Interviewer: The target is the cupin type-1 domain of gentisate 1,2-dioxygenase from Haloferax sp.: QTLRQRAENDDPDPHDGYSLSYVNPATGQPPLFPTMSFRAQLLQEETDPHFHNAVDAYFVIEGEGATHVGDDVLEWSERDIFVIPPDEIHHHDPDGEAILLGMTDRPVFEAFNFYAEAEP

The starting minibinder is: NKENEKVVQKIIDALKKDLRKAKKVKNKTKSILLRMYILKLYARILYLFAVKNGSDKTYLFVFDMDDGDNDEVDLEVKIVEFTPVDVRRRRALQ

Predicted structure:
């Protein structure tokens, strides 16, 4: 519901769609854990490619689609889990609309100021 | 390199064992989160092994969550070429 309100009022992130991050109740801020963060993501259109040194893991809450990783294509559907290795160029192409739960080790890299992200 | 292939296979076998354990967790949300964490952890491990050994290959995972009651792990592992891109060209927010 909140993701859909953002879809009505805001532009999507070119790589992540519309997302809401889970916050740590003790700090009131993301990440949920010192070493991992979680986001719910709504994808309504094909995203732009990018790569980063953090690992992304996704659980498909709703919908189906594909994710392009390098020259490979991962097809996924509801309740699949897929993982994108570090430093691989990737983007998502949902079939219509999809909702994903994302998990990343990005907070580890940010804590040491090592996080890196780029577009091809 | 056959020695590196044996190490990779041992890591994949350990991954499957850990996924089987996580599949048996009764709380479905906890089981899902554990499997996500395990897959993420092993993706990082295999990436680091590939970098240490100068490999041009890394590993992409898809895990089908339709688990039924059996102990089988339906894990698809794809070997993908490691893409040598300069991630330092664009820094993330601090």
């Amino acid at each position: 519901q909140t993701l859909r309100q953002r879809a009505e009022n805001d532009d999507p992130d070119p790589h992540d769609g519309y997302s809401l991050s889970y916050v740590n109740p003790a700090t009131g801020q993301p990440p949920l854990f010192p070493t991992m963060s979680f986001r719910a993501q709504l994808l309504q259109e094909e995203t732009d490619p990018h790569f980063h040194n953090a690992v992304d893991a996704y659980f498909v809450i709703e919908g189906e689609g594909a994710t392009h990783v390098g020259d490979d294509v991962l097809e996924w559907s509801e309740r699949d889990i897929f993982v994108i290795p570090p430093d691989e160029i990737h983007h998502h192409d949902p079939d219509g609309e999809a909702i994903l739960l994302g998990m990343t080790d990005r907070p580890v890299f940010e804590a040491f100021n090592f996080y890196a992200e780029a577009e091809p | 390199n056959k020695e590196n292939e044996k190490v990779v296979q041992k890591i994949i076998d350990a991954l499957k064992k850990d996924l089987r354990k996580a599949k048996k967790v009764k709380n479905k949300t906890k089981s899902i989160l554990l499997r996500m964490y395990i897959l993420k952890l092993y993706a990082r491990i295999l990436y680091l092994f590939a970098v240490k050994n100068g490999s041009d290959k890394t590993y992409l995972f898809v895990f089908d969550m339709d688990d039924g009651d059996n102990d089988e792990v339906d894990l698809e592992v794809k070997i993908v070429e490691f893409t040598p891109v300069d991630v330092r060209r664009r820094r993330a927010l601090q």

Designer: All structures and binding effects here come from computation rather than measurement.

Interviewer: What does mutating the binder's threonine 58 to valine, valine 87 to arginine and alanine 92 to arginine do to the strength of the complex?

Designer: Nothing notable is predicted. Arg92 gains a salt bridge with target Asp87, and Val58 rests against target Pro85 and Glu88, but binder Val85 leaves target Phe51. The start remains the parent.

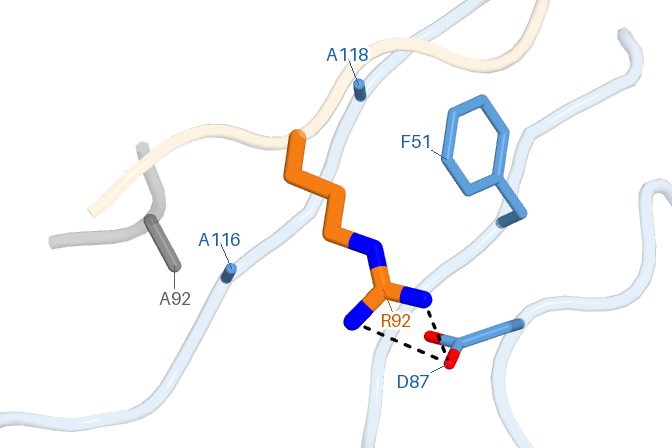
Alanine 92 to arginine, with the old side chain gray, the new one orange, and target Phe51, Asp87, Ala116 and Ala118 blue. Only one of the repeated predictions is pictured each time, with dashes for its possible hydrogen bonds; the description keeps to bonds found in a majority of the models.

Interviewer: What happens to binding with phenylalanine 63 to tyrosine, aspartate 86 to arginine and valine 87 to arginine?

Designer: It is predicted to improve, and this mutant becomes the parent. Tyr63 keeps the same packing and backbone hydrogen bond with target Ile81, and neither arginine makes a lasting contact. The contacts don't explain the gain, and no single mutation can take credit.

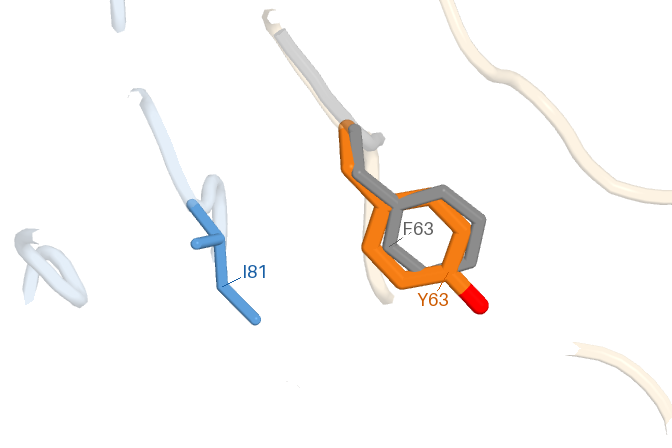
Phenylalanine 63 to tyrosine, beside target Ile81.

Interviewer: Suppose someone changes phenylalanine 61 to valine, lysine 78 to tyrosine and arginine 89 to methionine. Is that an upgrade?

Designer: No, a predicted downgrade, so the parent stays. Val61 keeps the backbone hydrogen bond to target Val83 but loses the packing there. Bonds to target Val73 and Arg79 also disappear. Together, these losses may outweigh the new contacts of Tyr78 and Met89 around target Asp72.

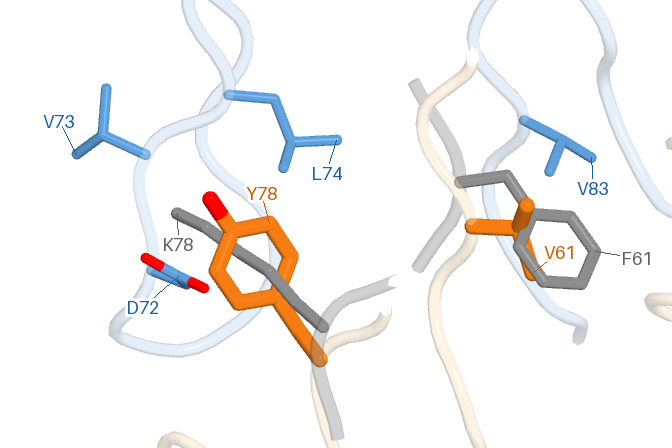
Phenylalanine 61 to valine and lysine 78 to tyrosine, with target Asp72, Val73, Leu74 and Val83.

Interviewer: What does lysine 78 to glutamine do to the complex?

Designer: Its computed strength hardly moves, and lysine stays. Glutamine gives up the hydrogen bond to the backbone of target Val73, suggesting that bond is dispensable.

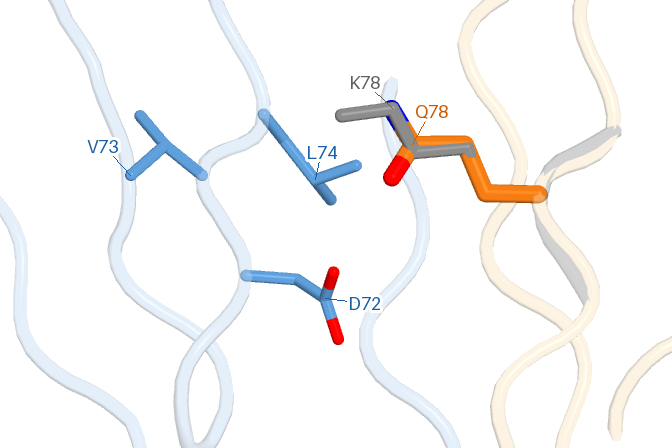
Lysine 78 to glutamine, near target Asp72, Val73 and Leu74.

Interviewer: What happens if we go with valine 85 to alanine?

Designer: Predicted binding is roughly unchanged, so valine remains. The shorter side chain loses target Phe51 and Ile89, but small contacts appear elsewhere and may compensate.

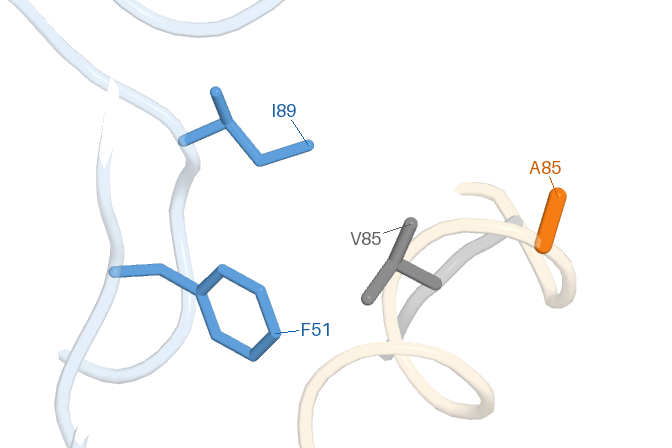
Valine 85 to alanine, with target Phe51 and Ile89.

Interviewer: Would lysine 40 to asparagine be an upgrade?

Designer: No, the prediction is a wash, and it isn't kept. Like lysine, asparagine lies against target Met36, Val55 and Met103. It trades target Thr104 for Ala57 and hydrogen-bonds to the Met103 backbone, perhaps only repaying the cost of burying a polar group.

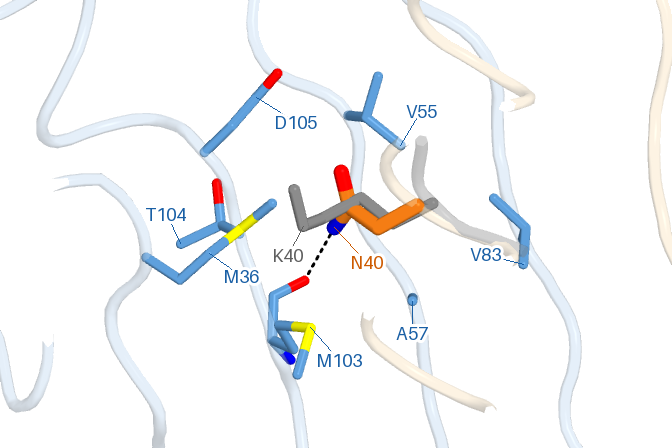
Lysine 40 to asparagine, among target Met36, Val55, Ala57 and Met103.

Interviewer: What do lysine 40 to isoleucine and tyrosine 59 to phenylalanine do to binding strength?

Designer: Nothing notable, as modelled, so neither carries forward. Ile40 adds contacts with target Ala57 and Asp105, while either ring at binder position 59 only grazes target Pro85. Binder Tyr37, Arg44 and Leu60 each lose some packing, possibly offsetting the additions.

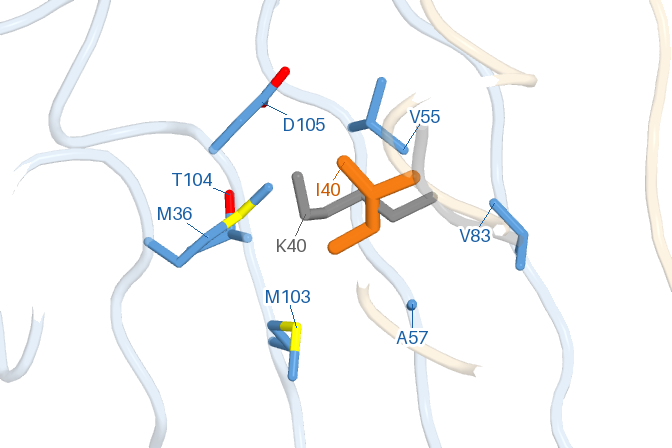
Lysine 40 to isoleucine, among target Met36, Val55, Ala57, Met103 and Asp105.

Interviewer: What happens with alanine 43 to serine and valine 62 to leucine?

Designer: Predicted binding improves, making this the parent. On the binder's strand, position 62 shifts from target Leu74 to Asp80. On the helix, Ser43 brushes target Val55 and Val83, as alanine does, and now also Ile84 through Pro86. Either slightly larger side chain might fit better, but their effects can't be separated.

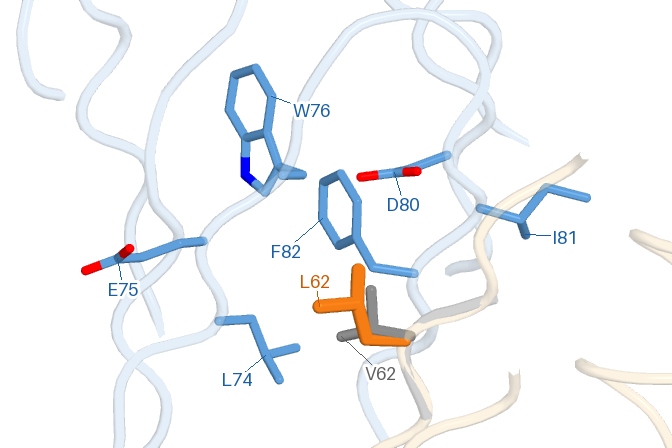
Valine 62 to leucine, near target Leu74, Trp76, Asp80 and Phe82.

Interviewer: Suppose we change isoleucine 32 to phenylalanine and leucine 39 to threonine. An upgrade?

Designer: No, a computed downgrade, and both are dropped. Phe32 keeps target Phe59 and reaches Leu101, which binder Met36 then no longer touches. Thr39 puts a polar group against the target's greasy Ile81 and Val83. Crowding, mismatched polarity or both could be responsible.

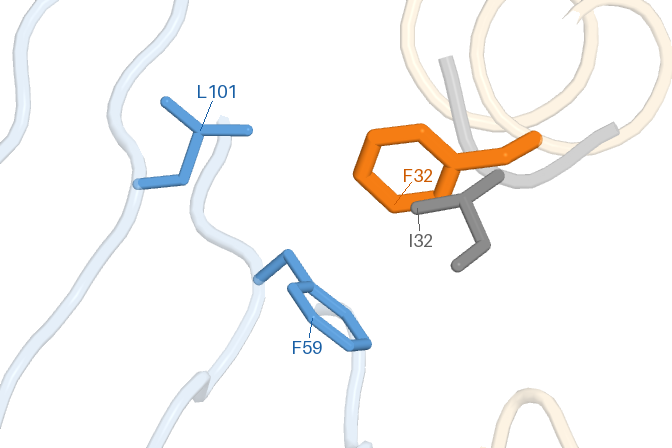
Isoleucine 32 to phenylalanine, beside target Phe59 and Leu101.

Interviewer: How do leucine 62 to lysine and arginine 86 to valine affect the complex's strength?

Designer: Little change is expected, so the parent stands. Lys62 replaces packing against target Asp80 with a salt bridge and bonds to the Glu75 backbone. Val86, unlike arginine, settles against target Phe51, Asp87 and Ile89. Lost packing at binder Leu60, Lys78 and Val80 may cancel these gains.

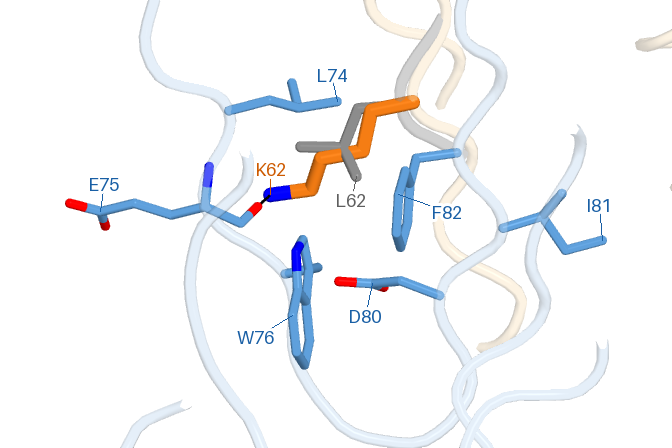
Leucine 62 to lysine, with target Leu74, Glu75 and Asp80.

Interviewer: What happens to binding with serine 43 to threonine?

Designer: Nothing much in the prediction, and serine stays. The extra methyl firms up light contacts with target Val55, Val83 and Pro85, but binder Phe61 loses its packing against that same Val83. The two may compete for space.

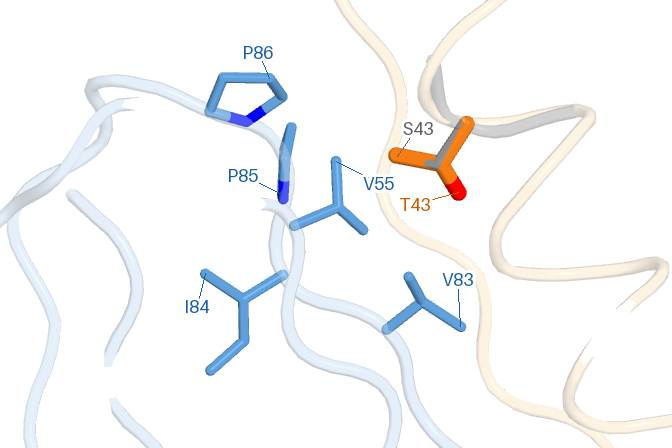
Serine 43 to threonine, near target Val55, Val83 and Pro85.

Interviewer: Would lysine 40 to isoleucine alone be an upgrade?

Designer: Yes, a predicted upgrade, and it joins the parent. Isoleucine keeps target Val55, Met103 and Thr104 and adds Met36, Ala57 and Asp105. This largely nonpolar patch plausibly suits a branched hydrocarbon better than a charge. The earlier mutant with Ile40 comes out level, though, so the benefit seems to depend on having Ser43 or Leu62, or on keeping Tyr59.

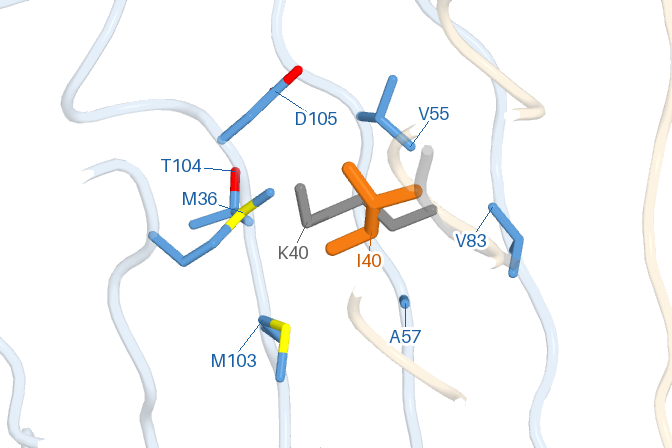
Lysine 40 to isoleucine, with target Met36, Val55, Ala57, Met103 and Thr104.

Interviewer: What does isoleucine 32 to threonine do to the complex?

Designer: Its modelled strength is about the same, and isoleucine remains. Threonine still touches target Phe59, so a smaller branched side chain apparently suffices.

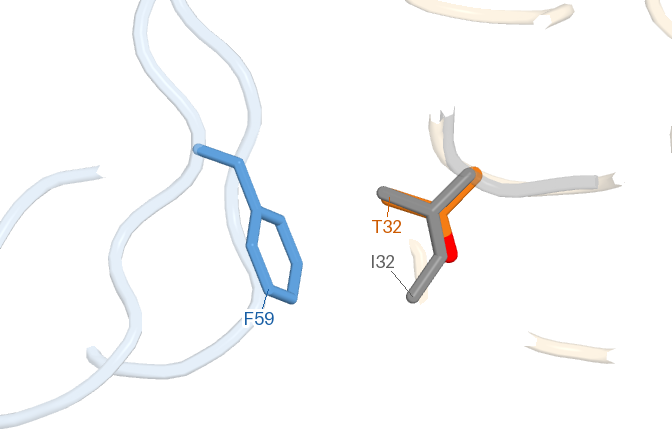
Isoleucine 32 to threonine, beside target Phe59.

Interviewer: What if we go with phenylalanine 61 to leucine and phenylalanine 82 to alanine?

Designer: Predicted binding holds steady, and the parent is unchanged. Leu61 preserves both the backbone bond and the packing with target Val83, whereas valine keeps only the bond. Binder position 82 scarcely reaches the target either way, which may be why its ring is expendable.

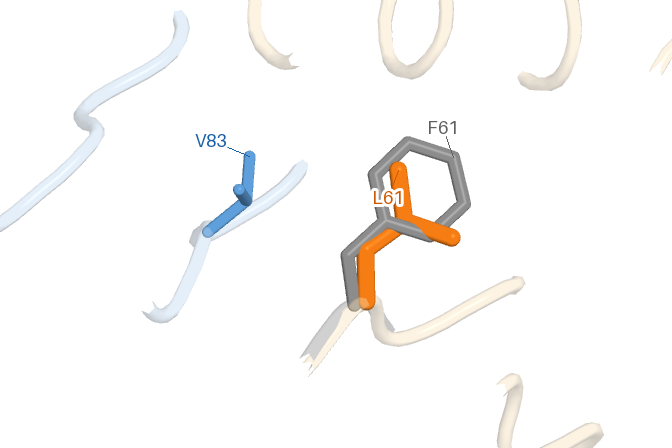
Phenylalanine 61 to leucine, beside target Val83.

Interviewer: Suppose someone makes just leucine 62 to lysine. Is that an upgrade?

Designer: No, it computes as a wash, so leucine stays. The salt bridge to target Asp80 and the bond to the Glu75 backbone form again. Such polar contacts may gain little over the interactions with water they replace.

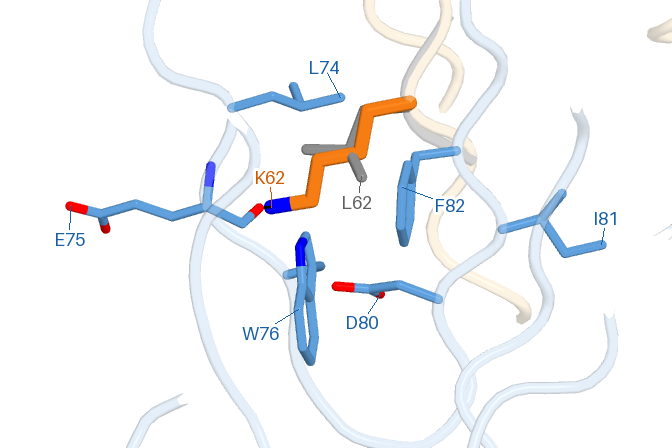
Leucine 62 to lysine, near target Leu74, Glu75 and Asp80.

Interviewer: Which design comes out best overall?

Designer: The current parent, carrying Ile40, Ser43, Leu62, Tyr63, Arg86 and Arg87. Its interface is confidently modelled, and it is predicted to bind far better than the start: NKENEKVVQKIIDALKKDLRKAKKVKNKTKSILLRMYILILYSRILYLFAVKNGSDKTYLFLYDMDDGDNDEVDLEVKIVEFTPVRRRRRRALQ

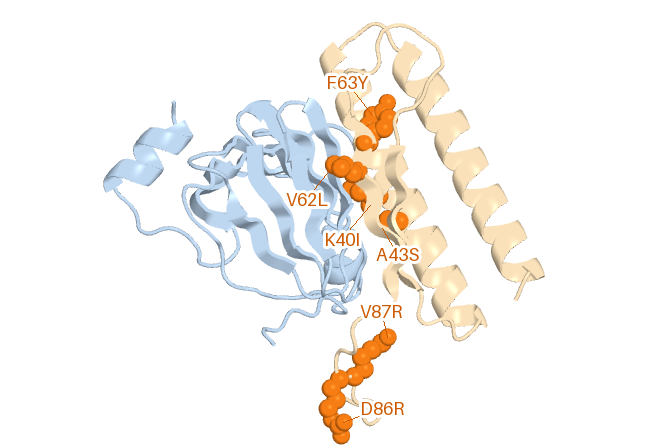
The final complex, with the target pale blue, the binder pale orange and the side chains that differ from the start as orange spheres.

Interviewer: What does this target want from a binder?

Designer: The predictions favor a helix with a nonpolar face beside a pairing strand. On the helix, binder Ile32, Leu33, Met36, Leu39 and Ile40 cover the target's sheet around Phe59, Ile81 and Met103. Further along, binder Arg44 and Tyr47 make polar contacts with target Asp105 and Asp87, though no mutant tests them.

On the strand, binder positions 61 and 63 bond backbone to backbone with target Val83 and Ile81. Phenylalanine or leucine suits 61, leucine or lysine suits 62, and 63 is aromatic throughout. Serine or threonine fits binder position 43.

The predictions disfavor combining a bulky ring at 32 with a polar residue at 39, and likewise valine at 61 together with Tyr78 and Met89. Extra salt bridges and loop contacts bring no dependable predicted gain.